The target is acyl-homoserine-lactone synthase from Rhodobacterales.

Target sequence: MHLHIFSYEQRSGFNAAYQGFLALRKQKLVDELGWGLDHDGTFEQDQYDRPGAVYSIVTQRGRVVAGARAASCGGSDGYWSYMLKDARDGKIQGIPGGLLSAYPETGRTWECTRFVMDETLADTAHPSIETKLVVAGLCQAAFSLGASEMMSLSPRSLGLLLRRFGYSVRREAARYICEDDGREYRSFLMACDPAVNRDLAAFHRSPMSQFAPLHELQGAA

Starting minibinder sequence: MVSINLDAKADAATFKAYRNGEPYELTEEQKEALRAMLKEAEGDKEKLADLIIALLAYGITVIQE

All structures and effects described here come from computation, and none has been measured in an experiment.

The first variant carries K47D, in the binder's second helix, where the lysine lies against the target's F203. Predicted binding is weaker than for the starting design, and the model no longer places the binder with confidence. Lysine has a long hydrocarbon stem that can rest on an aromatic ring, whereas aspartate is short and negatively charged. Either the lost stem or the reversed charge could be responsible. The starting design remains the current lead.

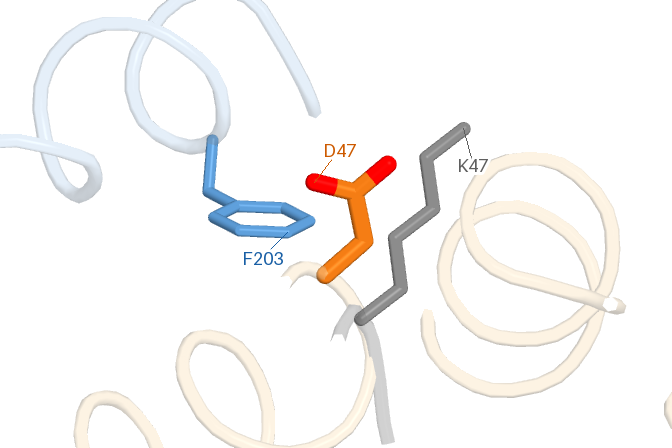
The K47D swap beside target F203, with the old side chain in gray, the new one in orange and target residues in blue. Throughout, dashed lines are the polar contacts of just the one model drawn; the text goes by what most predictions agree on, which may be fewer bonds.

Farther along the same helix, L56T replaces a leucine that touches I5 on a strand of the target. This variant is predicted to bind more weakly, and its position on the target is uncertain. Threonine is shorter and partly polar, so it probably cannot supply the hydrophobic contact that leucine makes. The leucine stays.

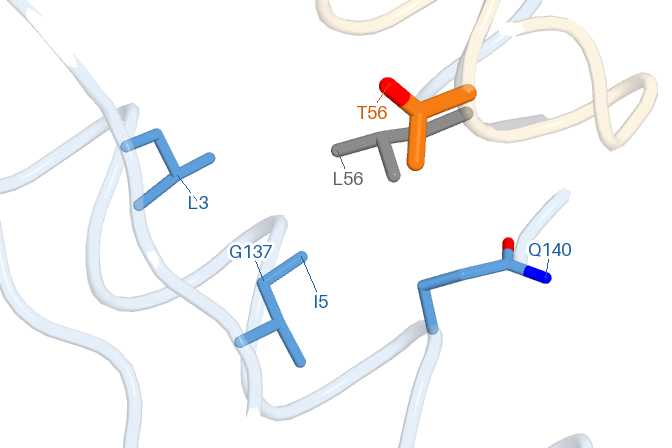
The L56T swap with target L3, I5, G137 and Q140.

S3L falls in the binder's first strand, where the serine touches target F14. Predicted binding is essentially unchanged. The leucine meets target H4 instead, and binder D7 gains a hydrogen bond to the backbone of target M1. Trading one neighbor for another seems to bring no net benefit, and the swap is not adopted.

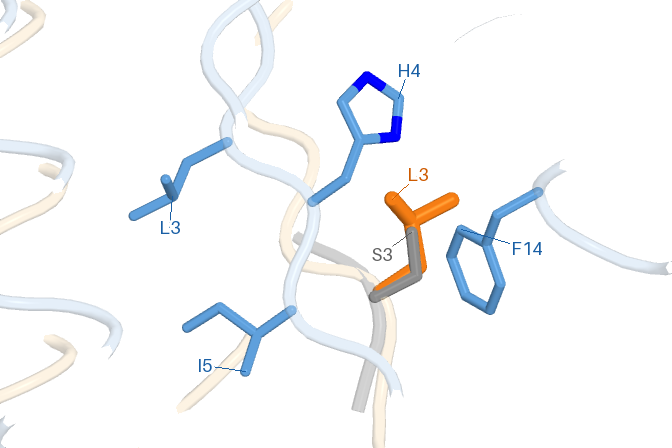
The S3L swap with target L3, H4, I5 and F14.

The next variant combines S3V with Y58G. Binder S3 contacts target F14, while Y58, at the end of the second helix, spreads across target R198, M208, F211, A212 and P213. The pair is predicted to bind about as tightly as the current lead. Valine keeps the F14 contact, but glycine makes no lasting contact with the target. Elsewhere, binder L51 reaches target M208, and binder R19 loses a hydrogen bond to the backbone of target F211. The tyrosine may contribute less than its broad footprint suggests, although the two swaps could also offset each other. Neither is kept.

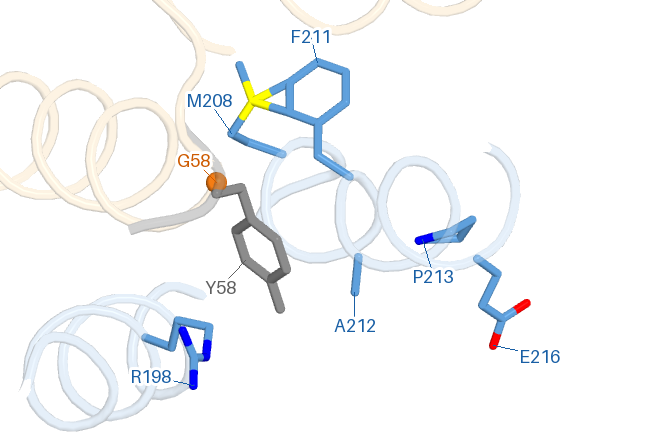
The Y58G swap with target R198, M208, F211, A212 and P213.

I53N alters the middle of the second helix, where the isoleucine nestles among target K132, L133, A136, N197 and L200. The result is weaker predicted binding, with no reliable placement of the binder. Leucine, alanine and the stem of lysine make this a largely nonpolar site. An asparagine here would probably give up its hydrogen bonds to water without finding good replacements, so the current lead retains isoleucine.

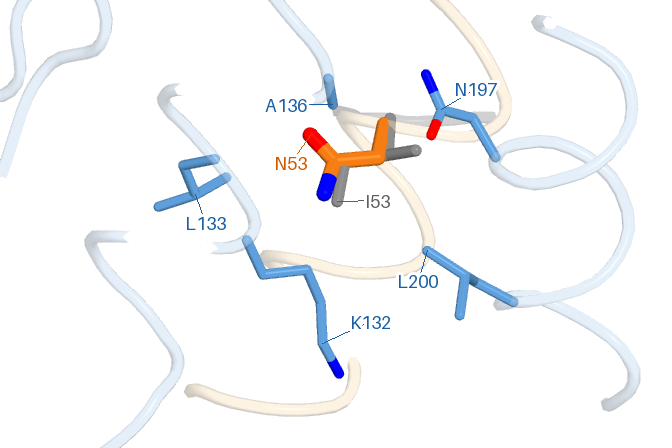
The I53N swap among target K132, L133, A136, N197 and L200.

I4Y and Q30E are tested together. Binder I4 pairs backbone to backbone with target L3. Q30, in the binder's first helix, touches target Q210 and F211 and hydrogen bonds to the backbone of Q210. This variant is predicted to bind more weakly, and the model cannot settle on an arrangement for the complex. A bulky tyrosine might disturb the strand pairing, and glutamate cannot donate a hydrogen bond as glutamine does. Their effects cannot be separated, and both are dropped.

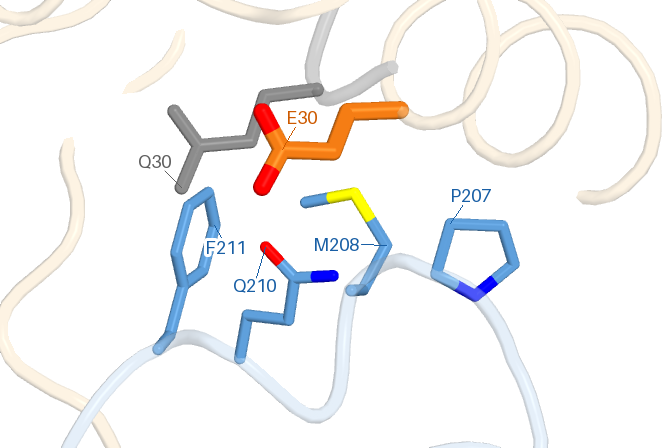
The Q30E swap with target P207, M208, Q210 and F211.

K45E reverses a charge at the start of the second helix. The lysine forms a salt bridge with target E130, hydrogen bonds to target Q60 and touches target M1 and I129. Predicted binding hardly moves. Glutamate preserves the M1 and Q60 contacts, loses the other two and sits near the like charge of target D123. Water may screen the charges at this site, which would explain why the salt bridge is dispensable. The current lead is unchanged.

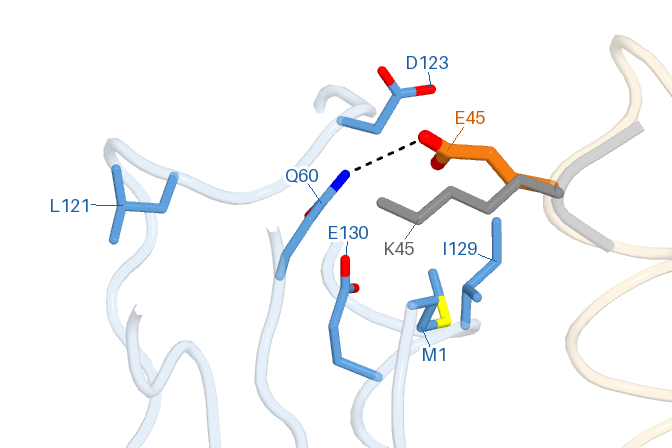
The K45E swap with target M1, Q60, D123, I129 and E130.

With I52L, a second-helix residue that touches target L3 and L133 changes shape but not size. The variant is predicted to bind about as well as before. The new leucine has no persistent target contact, but binder L6 now reaches target M1 and L133, among other small rearrangements. One hydrophobic residue may be covering for another. The swap is not carried forward.

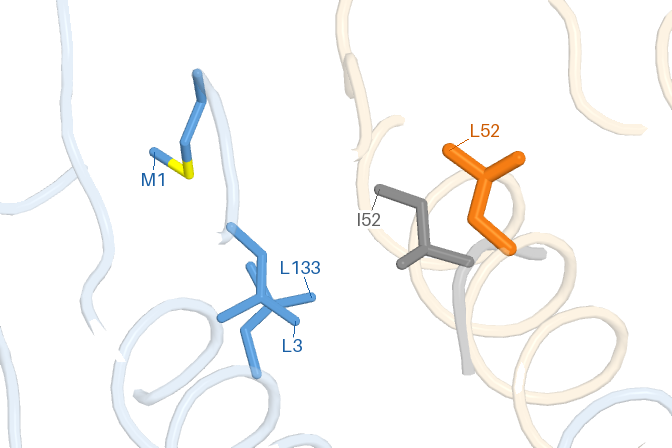
The I52L swap with target M1, L3 and L133.

Y58N returns to the binder tyrosine that lies across target R198, M208, F211, A212 and P213. This variant is predicted to bind more tightly. Asparagine keeps only the M208 and F211 contacts, while at the other end of the interface binder L6 meets target M1 and L133, and binder D7 hydrogen bonds to the backbone of target M1. Similar distant gains accompanied I52L without benefit, so they are unlikely to be the whole explanation. Together with the glycine variant, the result suggests that the ring is unnecessary and that a compact polar side chain suits this helix end. The Y58N variant becomes the current lead.

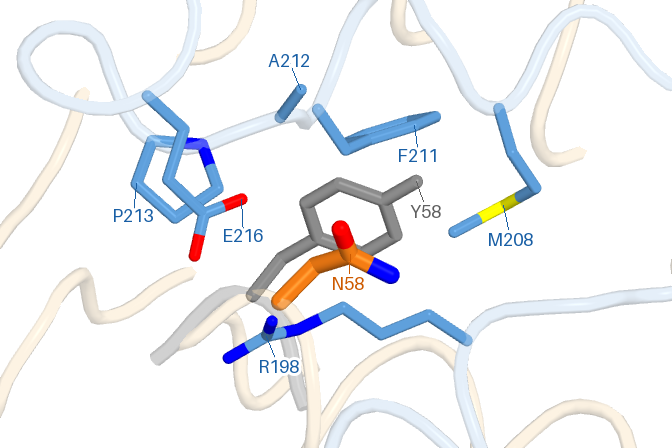
The Y58N swap with target R198, M208, F211, A212 and P213.

On that background come V2A and I63E. Binder V2 touches target I5 and pairs with its backbone, whereas I63, in the binder's third strand, has no regular contact with the target. Predicted binding is stronger again. Alanine gives up the side-chain contact but keeps the backbone pairing, and E63 stays clear of the target. Binder I4 now rests against target L3, and binder K45 against target H126. The smaller residue may let the paired strands settle together, but the glutamate could also act indirectly, so neither swap can claim the gain alone. Both enter the current lead.

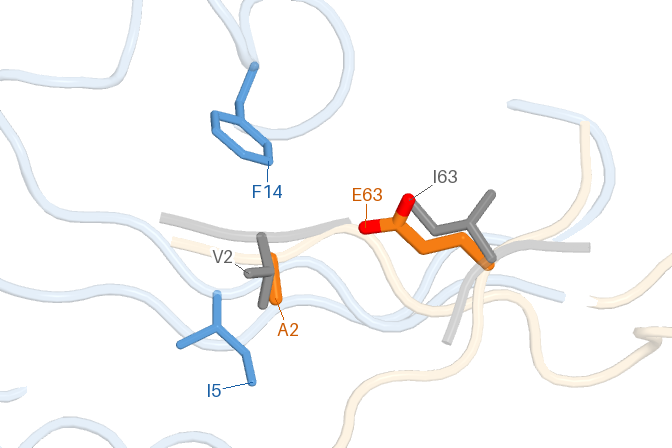
The V2A and I63E variant, with target I5 and F14 drawn.

Another pair follows, R19T and L56A. From a binder loop, R19 touches target F211 and L214 and hydrogen bonds to the backbone of F211. Binder L56 now contacts both I5 and Q140 of the target. Predicted binding is much weaker, and no dependable model of the complex emerges. Threonine lacks the reach of arginine, and alanine removes most of the leucine side chain. The earlier L56T result makes position 56 a plausible cause, though R19T may contribute too. Both swaps are discarded.

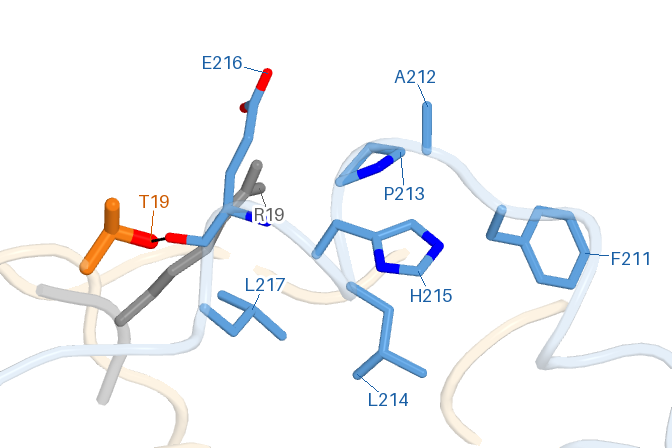
The R19T swap near target F211, A212, P213 and L214.

L51M changes a second-helix leucine that only grazes target L200. The variant is predicted to bind far more weakly. Methionine touches target H204 and forms a hydrogen bond with it involving the backbone, but the whole binder shifts. Its first helix gains contacts around target P207 and M208, while binder I4 loses target L3 and binder L6 loses target M1 and H2. The longer side chain seems to favor a position that costs the binder some of its hold along the target strand. L51 is retained.

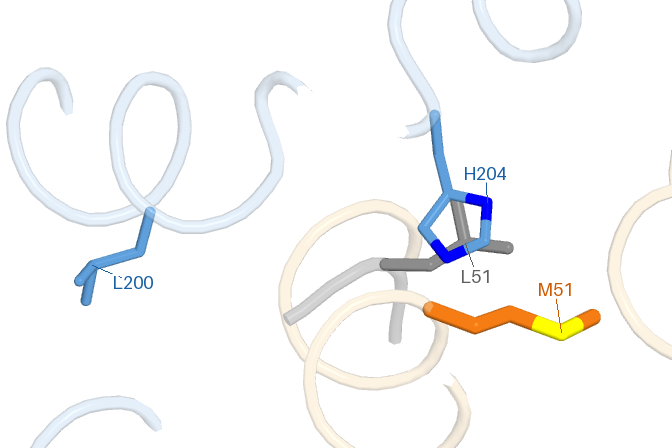
The L51M swap with target L200 and H204.

A2G is paired with E29S. Binder A2 makes backbone hydrogen bonds with target I5, and E29, in the first helix, touches target P207. Here predicted binding weakens sharply. Glycine preserves the backbone pairing and serine hydrogen bonds to target Q210, but the binder moves, and its M1, I4 and L6 lose their respective contacts with target F14, L3 and M1. Glycine may make the strand too flexible, or the serine may favor the displaced position. The pair does not distinguish these possibilities and is set aside.

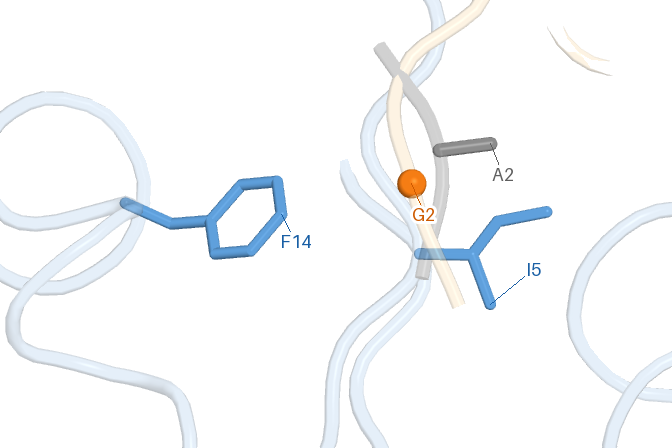
The A2G swap with target I5 and F14.

A57G removes a methyl group that sits against target P194, N197 and R198, late in the second helix. Much weaker binding is predicted. Glycine merely brushes target Q140 and P194, and the neighboring binder N58 loses a hydrogen bond that it makes to the backbone of target R198 in the current lead. The methyl group probably fills a small hollow, and glycine may also loosen the helix end that positions N58. Alanine stays.

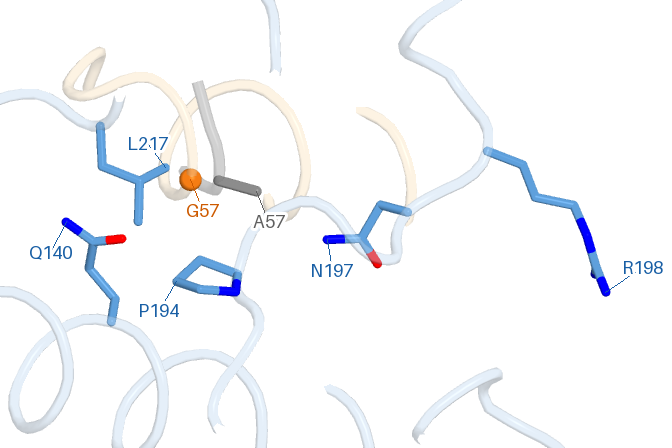
The A57G swap with target Q140, P194, N197 and R198.

In the binder's second strand, A17L enlarges an alanine that touches target F211. This variant is predicted to bind much more weakly. The leucine makes no sustained target contact, and binder M1 exchanges target F14 for I5 and Q10. These changes do not readily explain so large an effect, although leucine may fit poorly in the space that alanine occupies. The current lead stands.

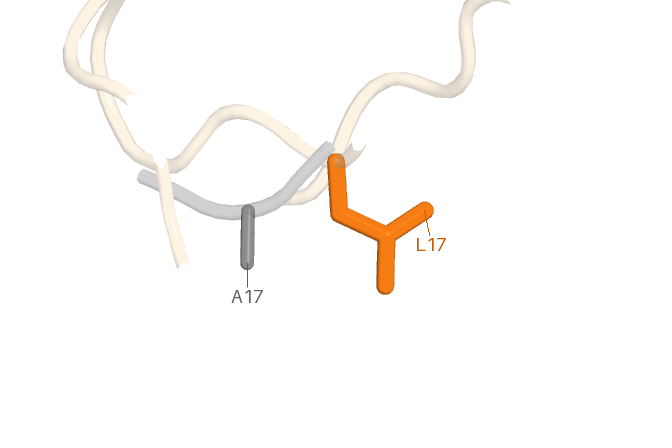
The A17L swap, with the old binder laid onto the new pose and no target residue close enough to be drawn.

A49V enlarges another alanine, this one in the second helix and in contact with target I129. Predicted binding is stronger. Valine touches both I129 and L133 of the target, binder D50 and I53 gain contact with target L200, and binder E46 reaches target H126. Binder K45 loses a salt bridge that it had formed with target D123. The added methyl groups probably fill spare room against the hydrophobic face of the target helix, outweighing the lost charge pair. This variant becomes the current lead.

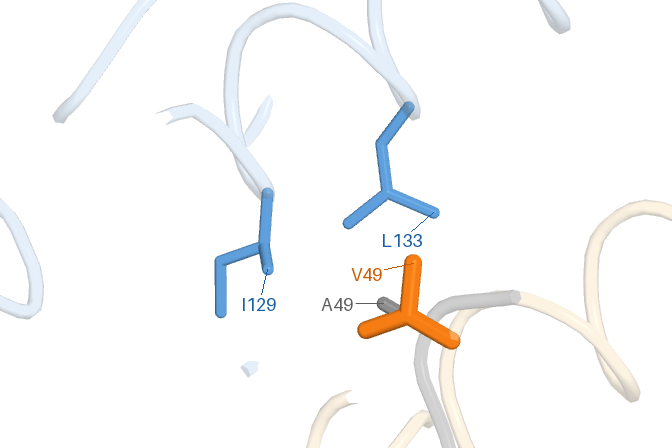
The A49V swap with target I129 and L133.

L56S puts a small polar residue in place of the binder leucine that touches target I5 and Q140. The variant is predicted to bind far more weakly. Serine hydrogen bonds to Q140, but the I5 contact disappears and the binder shifts, with its A33 and L34 leaving target M208. As with threonine and alanine here, the likely problem is the loss of hydrophobic bulk, which the new hydrogen bonding does not make up for. The swap is rejected.

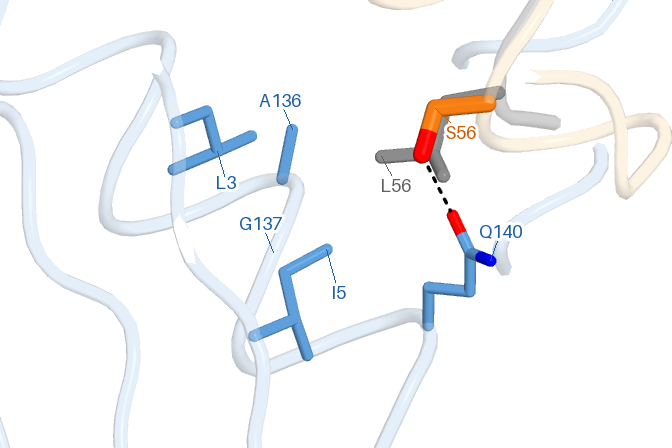
The L56S swap with target L3, I5, A136, G137 and Q140.

The best design overall is therefore the lead carrying V2A, A49V, Y58N and I63E. It is predicted to bind much more tightly than the starting design, and its interface is modelled with confidence.

Final sequence: MASINLDAKADAATFKAYRNGEPYELTEEQKEALRAMLKEAEGDKEKLVDLIIALLANGITVEQE

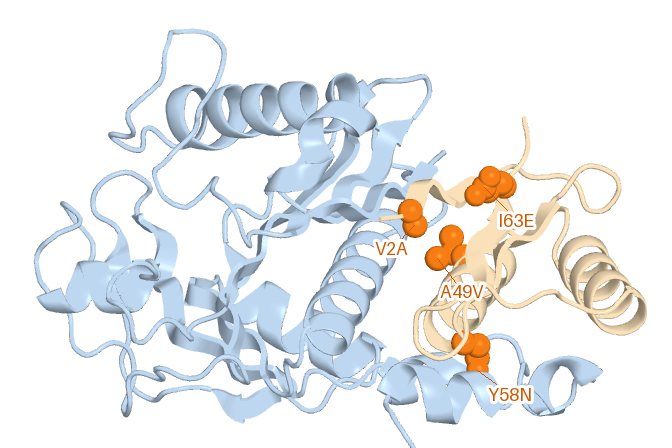
The whole final complex, with the target in pale blue, the binder in pale orange and the side chains that differ from the start as orange spheres.

For this target, the predictions favor a binder helix with closely fitted hydrophobic side chains: valine at 49 against target I129 and L133, isoleucine at 53 among target L133, A136 and L200, and leucine at 56 against target I5 and Q140. At the end of that helix they favor alanine at 57, beside target N197 and R198, and asparagine over tyrosine at 58, where it can hydrogen bond to the backbone of R198. They also favor keeping binder positions 2, 4 and 6 paired with the backbone of target I5, L3 and M1. Alanine suffices at position 2, at least alongside I63E. On the other flank, the binder's first helix covers target F203, P207, M208 and F211, though its residues were changed only in combination with others.

Binder positions 3, 45 and 52 tolerate the swaps tried, with little change in predicted binding. The predictions argue against smaller or polar residues at 56, asparagine at 53, glycine at 57, aspartate at 47, methionine at 51 and leucine at 17. They also give little reason to pursue a new hydrogen bond if it comes with a shift of the binder and the loss of established hydrophobic contacts.